# Editing a minibinder against an FAD-binding domain protein

The target is an FAD-binding domain-containing protein from Methanocorpusculaceae, possibly a single domain of it.

Target sequence: MYDVIISGAGAAGCVAAKLLADAGYSVLVAEKMSLLREKSCNGILIRKSIAITEHVFGQIPQAVRCNPQINKGFTLLNEQRVKSTVEGHGMNVWRNLFNYWMAVETEDAGARVLEKTEVIDFRIEEDHVAVSLLGKKTRTEKGRVLLGCDGVTGAVRKTLRNRPGDSIATYQTFSPGSVDLDPDYFHAYLQPEYSGHAAWCCIKDEFVVITVSGRDPSMLPEYYQKFTEYLVKEFDAELGDVQWEEYGLLPDVAPTNPVDIGEGRIFFAGDAANFLTPVCEGISPAFMSAYAFAEAYKRICKPGEDPNPEKLRDEYERNLASSREHMYQQWKMLGYASPRFAYLTNV

Starting binder, 94 residues: MDIFEKFLEFFKEFSSNDDFSPEDFDKLYEENFKDLSKRFLEVRIERHKTKDEEKKEEIEEFLREIAKVMFELHRIYRKVKRKLKERKEKREKD

Predicted complex (target, then binder):
Amino acid sequence: MYDVIISGAGAAGCVAAKLLADAGYSVLVAEKMSLLREKSCNGILIRKSIAITEHVFGQIPQAVRCNPQINKGFTLLNEQRVKSTVEGHGMNVWRNLFNYWMAVETEDAGARVLEKTEVIDFRIEEDHVAVSLLGKKTRTEKGRVLLGCDGVTGAVRKTLRNRPGDSIATYQTFSPGSVDLDPDYFHAYLQPEYSGHAAWCCIKDEFVVITVSGRDPSMLPEYYQKFTEYLVKEFDAELGDVQWEEYGLLPDVAPTNPVDIGEGRIFFAGDAANFLTPVCEGISPAFMSAYAFAEAYKRICKPGEDPNPEKLRDEYERNLASSREHMYQQWKMLGYASPRFAYLTNV
Amino acid sequence: MDIFEKFLEFFKEFSSNDDFSPEDFDKLYEENFKDLSKRFLEVRIERHKTKDEEKKEEIEEFLREIAKVMFELHRIYRKVKRKLKERKEKREKD
């Protein structure tokens, strides 16, 4: 029997697993995909994400980083064409290598990490969770708790709540080329012509990375075409053939889709908890929620002991409360700067 | 991939020897890292263009092998750089 079974080996899953394994807890991580897989993400680590990464895993390898090495911040052009610049000190990474590196470090710490293995179902028992895993064959593993870190449409949340989470769809491409935008910044655009949520442009090595998003996935091709035309016209973009494309889902932050930390022996962190900060920044909330969960677990019981799930949830909530409030305040601030998000000013 | 594994073994042995040039060490690391990074990108693009699931899995395994070599190369490099810094600080105290 494991102390914790974790669904998903992304940012949240690896942080929780690494911290618990370091403290001597028995941890199983199941990842649906290969551990080295693509993830639709601009790959910018903000200062807080860098700090948590270095604390939990150590120095980020050169292999994970891409040019420009340092991100100086982001720009935002709102619906009324008012430009804002937010200065920062971030790191430009390849998300696939970053995720894989964290998973390798997690396994080296003593957690059992299974790739191409999906948590597809579970049954809550009195003193454990029986978790159904689908790999080459279906098998059952027992854990004292199950932590869902498997994204917006993960099987754990879907099973527990019997409904999908509300989501924003993303479409991202990587094309060799150039654009007359400062490569040291991540550039966000809120014009309704380019997205139902937001559009982004950034540079990673020789690639111009272009992202569009919205609640209606059928609109993404039109948004992509219009945003690309805008970049060509306004910033002299010169784009070669698309080398690859990525699709993704993000939690739709709204009063009707609140942060969800689970029920009973089932917990959530990261996207699976609907925890997302503005301009689609999901790494730091994933890190913070996973960190909060792991610290709560260590506070409540020792390795091999059965946690009281109610007490664990109370401690997790306590650890997360200020971060959750800060997230809602950030969305509220964006709502004051953007008509599209104005509905969030009253949350 | 045998060539990368042989280099990693050589790099480990080289780095355990106190009798090396720091500039030659840095150059050796950077040249091999650039080669590995370029190879990784080429294979990553090939993976995206591949539709056969068995071939795709083979390519993914190769990508993981390259990534692990790069992670280990970095780990060794940082260990040696820390060792050199500690020796310099000790000599300055003496």

The site spans target helices carrying Ala63, Leu97 and Tyr100, strands carrying Phe207 and Trp244, and loops carrying Glu38 and Gln59. The binder meets it with helices 2 and 3. All structures and binding effects here are computed rather than measured, and could be mistaken.

## Trial 1: L41M

Binder Leu41, in helix 2, packs against target Phe207. L41M leaves the design a stronger binder in the prediction.

Met41 keeps Phe207 and also reaches target Trp94 and Trp244, while binder Ile45 picks up target Gln243. The longer, flexible side chain probably fits among these aromatic rings better than branched leucine. The edit is carried forward.

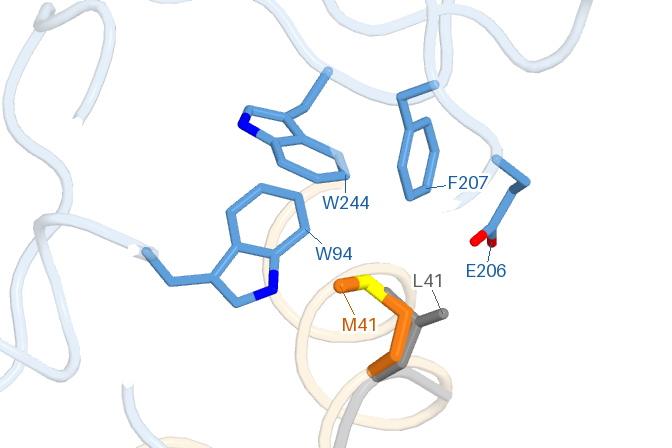
L41M beside target Trp94, Glu206, Phe207 and Trp244, with the old side chain gray, the new one orange and target residues blue. Only one of the repeated predictions is pictured each time, with dashes for its possible hydrogen bonds; the text follows the consensus of the predictions, so the two can differ.

## Trial 2: R78H

Binder Arg78, in helix 3, hydrogen-bonds to target Gln59 and packs against it. With R78H under evaluation, the binder is predicted to be about as tight as the running best.

The shorter histidine only grazes Gln59, which suggests the arginine's bond contributes little. Arg78 stays.

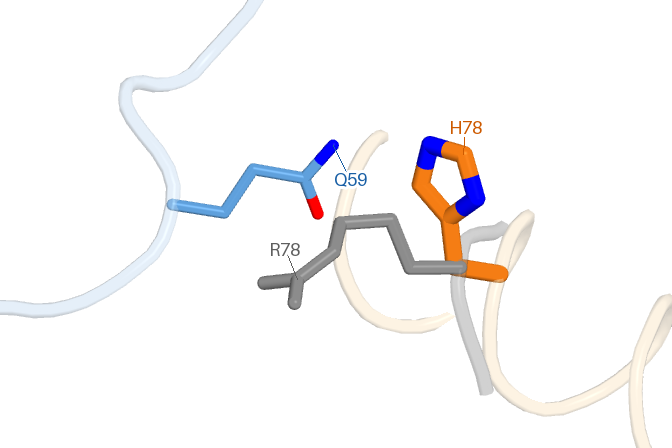
R78H with target Gln59.

## Trial 3: F33Q

Binder Phe33, in helix 2, rests on target Gln62 and Ala63. With F33Q, the modelled binder appears to bind the target more tightly.

Gln33 keeps that packing and hydrogen-bonds to the backbone of both residues. Elsewhere, binder Tyr29 shifts its hydrogen bond to the Gln62 backbone, binder Ser37 meets Ala63, and binder Arg44 gains a salt bridge to target Glu246. Arg44 loses target Trp94, and binder Phe71 loses target Pro61.

An amide can satisfy exposed backbone groups as a phenyl ring cannot, which likely explains the gain, though the other shifts may contribute. F33Q joins L41M in the running best.

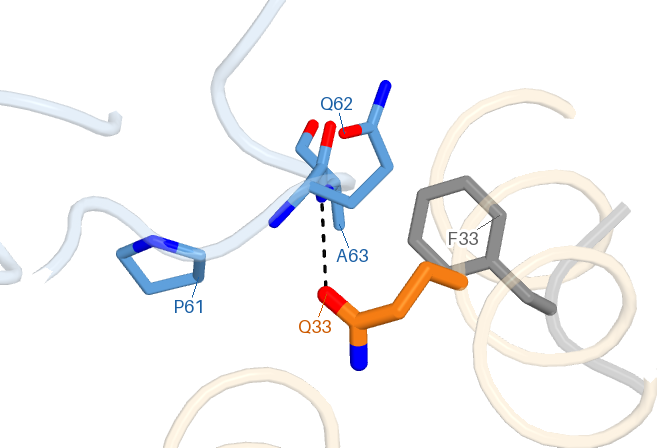
F33Q with target Pro61, Gln62 and Ala63.

## Trial 4: R44H

Binder Arg44, in helix 2, forms salt bridges with target Glu38 and Glu246 and lies against Trp244. Provided R44H is present, the binder's hold on the target is expected to stay much the same.

His44 packs on Glu38 and Trp244 without the salt bridges, and binder His48 stops packing on Glu38. Ring packing may compensate, or the charge pairs may be worth little in water. Arg44 is kept.

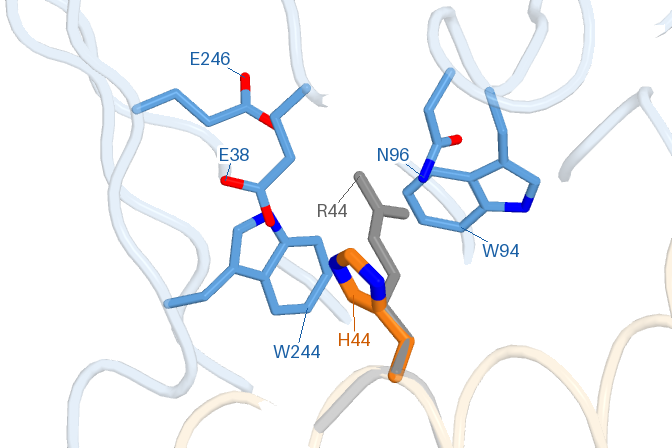
R44H with target Glu38, Trp94, Asn96, Trp244 and Glu246.

## Trial 5: I45L

Binder Ile45, in helix 2, packs against target Trp244. The I45L form is predicted to grip the target about as tightly as the running best.

Leu45 touches both Trp244 and Gln243, while binder Arg44 loses its bridge to Glu246. Either isomer seems to cover the tryptophan adequately. The edit is not adopted.

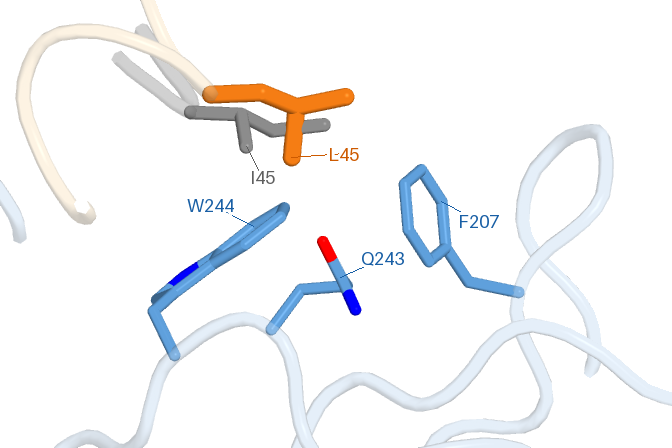
I45L with target Phe207, Gln243 and Trp244.

## Trial 6: F71I

Binder Phe71, in helix 3, sits against target Tyr100, Trp101 and Val104. The F71I variant is assessed here, and its computed binding is on par with that of the running best.

Ile71 touches the same residues, so this patch may need a hydrophobic partner without requiring a ring. Binder Arg64 trades its packing on target Leu36 and Tyr100 for a salt bridge to target Glu115. Phe71 remains.

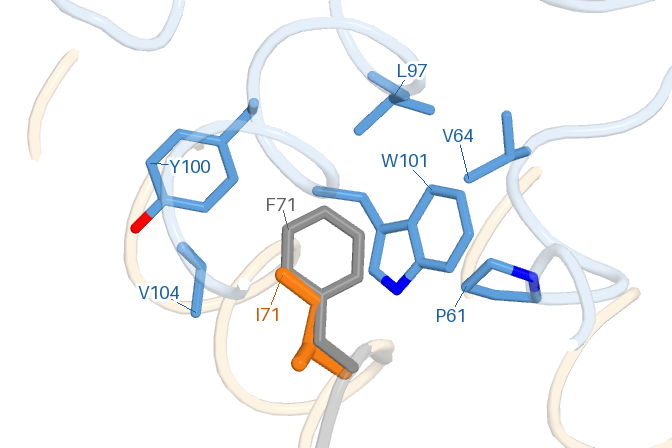
F71I with target Pro61, Val64, Leu97, Tyr100, Trp101 and Val104.

## Trial 7: N17D

Binder Asn17 lies in a loop and makes no lasting contact with the target. N17D leaves the design an equally good binder by prediction.

Asp17 also stays clear, so the added charge presumably has nothing to act on. The running best is unchanged.

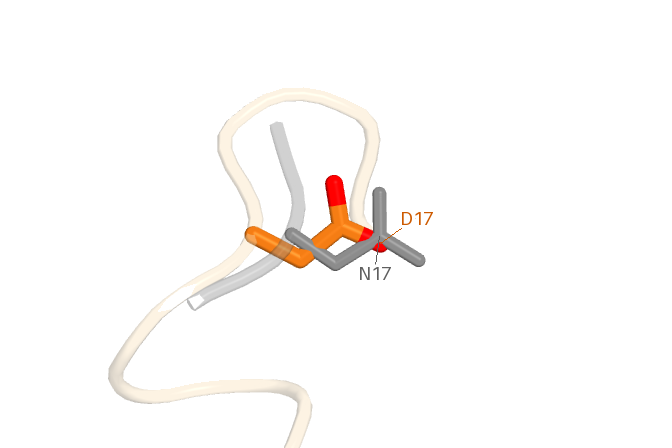
N17D, with no target residue near enough to draw.

## Trial 8: M70I

Binder Met70, in helix 3, packs against target Ala63 and Leu97. When M70I is evaluated, the modelled binder comes out about as tight as the running best.

The shorter isoleucine keeps Ala63 but loses Leu97. That loss may matter little because binder Phe40 also covers Leu97. Met70 stays.

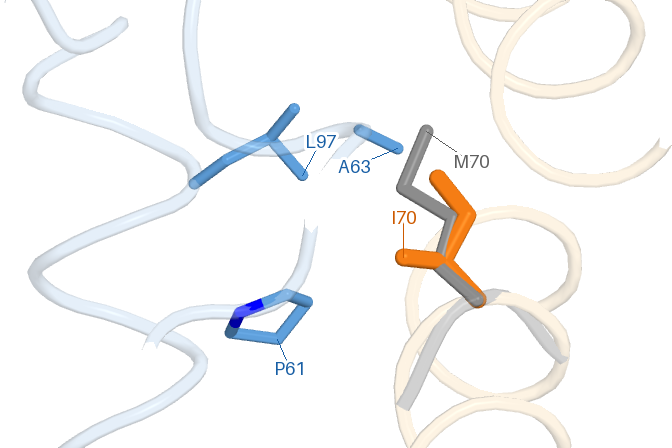
M70I with target Pro61, Ala63 and Leu97.

## Trial 9: K68D

Binder Lys68, in helix 3, only brushes target Tyr100. With K68D, the binder appears to bind just as tightly in the prediction.

Asp68 hydrogen-bonds to Tyr100 and packs against it. Binder Phe71 regains target Pro61, and binder Arg64 gains target Glu115 while losing Leu36. The cost of stripping water from a carboxylate may cancel the benefit of its new bond. Lys68 is kept.

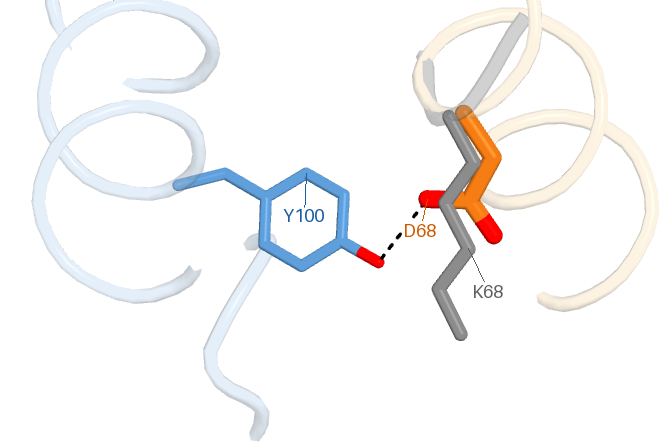
K68D with target Tyr100.

## Trial 10: R64V

Binder Arg64, in helix 3, hydrogen-bonds to target Ser34 and packs against Leu36 and Tyr100. With R64V in place, the predicted hold on the target is about unchanged.

Val64 keeps the packing without the hydrogen bond, suggesting that the arginine's nonpolar stem is its useful part. The edit is not carried forward.

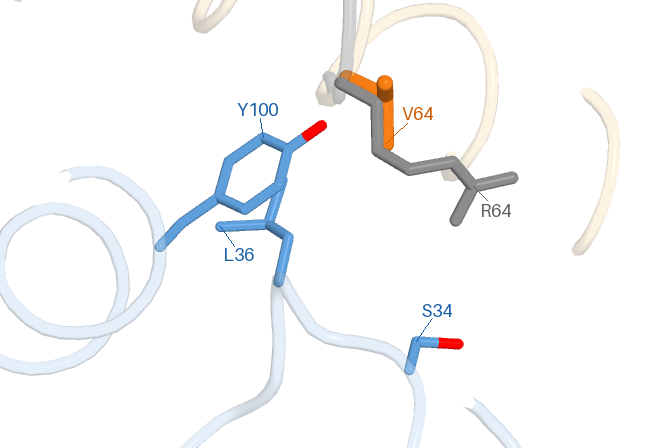
R64V with target Ser34, Leu36 and Tyr100.

## Trial 11: I3N

Binder Ile3, in helix 1, has no stable contact with the target. The I3N form is computed to grip the target about as tightly as the running best.

Asn3 makes none either, so the change in polarity probably goes unnoticed at the interface. Ile3 remains.

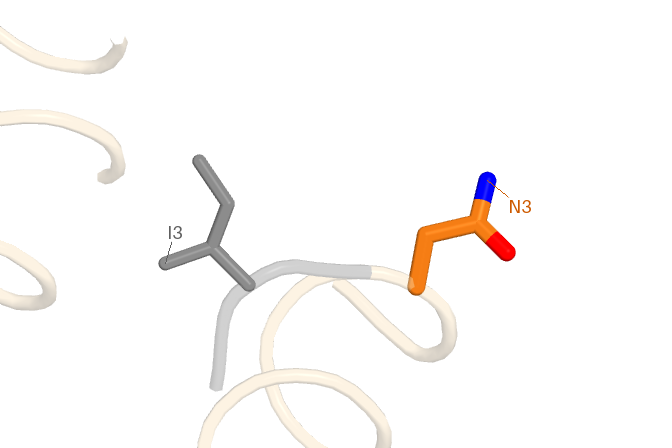
I3N, with the old binder laid onto the new pose and no target residue close enough to draw.

## Trial 12: R75K

Binder Arg75, in helix 3, forms salt bridges with target Glu105 and Asp108. For the R75K variant, predicted binding is level with that of the running best.

Lys75 pairs with Asp108 alone. A positive charge near this acidic patch may be enough, although no uncharged residue is tried here. Arg75 stays.

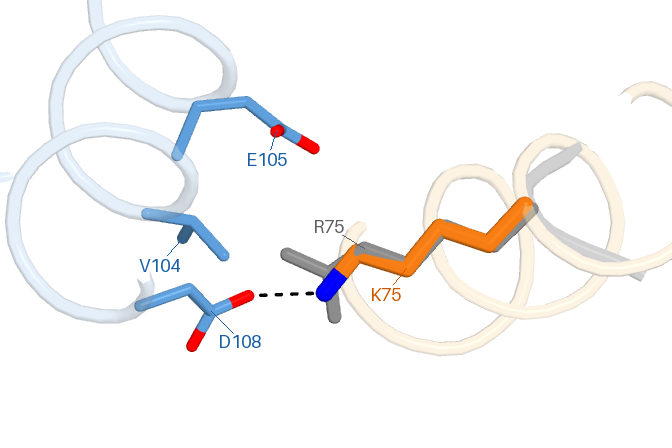
R75K with target Val104, Glu105 and Asp108.

## Trial 13: E42A

Binder Glu42, in helix 2, makes no persistent target contact. E42A leaves predicted binding about where it was.

Ala42 likewise touches nothing on the target, so the position probably faces away from it despite adjoining Met41. The edit is not adopted.

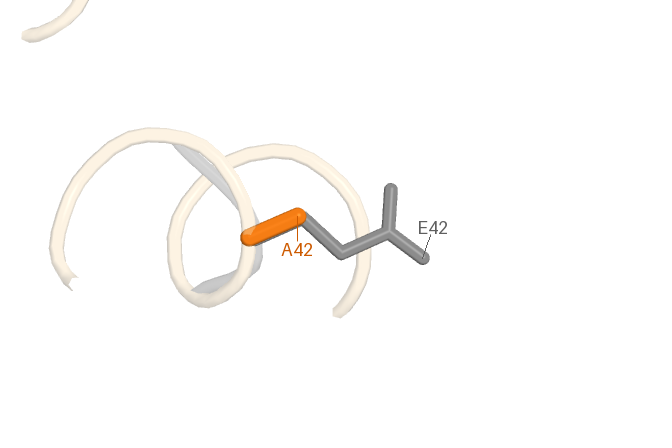
E42A, with no target residue within drawing range.

## The final design

The best design carries L41M + F33Q. It is predicted to bind more strongly than the start, and its interface is modelled with confidence.

Final sequence: MDIFEKFLEFFKEFSSNDDFSPEDFDKLYEENQKDLSKRFMEVRIERHKTKDEEKKEEIEEFLREIAKVMFELHRIYRKVKRKLKERKEKREKD

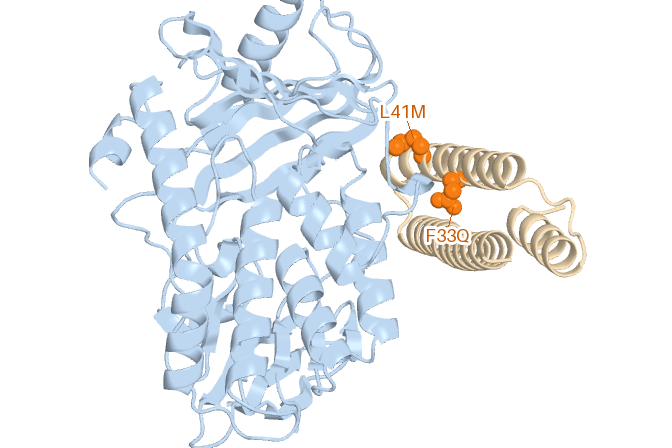
The final complex, with the target pale blue, the binder pale orange and the side chains that differ from the start as orange spheres.

## What this target wants

The predictions favor a long, flexible hydrophobic side chain at binder position 41, where methionine reaches target Trp94, Phe207 and Trp244. At position 33 they favor a hydrogen-bonding side chain such as glutamine, facing the backbone of target Gln62 and Ala63. Avoid returning to leucine and phenylalanine at these respective positions.

Nonpolar contact carries much of the remaining modelled interface: binder 45 on target Trp244, 64 on Leu36 and Tyr100, 70 on Ala63, and 71 on Tyr100, Trp101 and Val104. Each tolerates the aliphatic replacement tried. Binder Tyr29, Phe40, His48 and His74 also make contacts, but their requirements are untested.

Binder 44 accepts arginine or histidine, and 75 arginine or lysine. The predictions give little reason to chase individual side-chain bonds at 44, 64, 68, 75 or 78, or to seek affinity at 3, 17 and 42, which do not engage the target.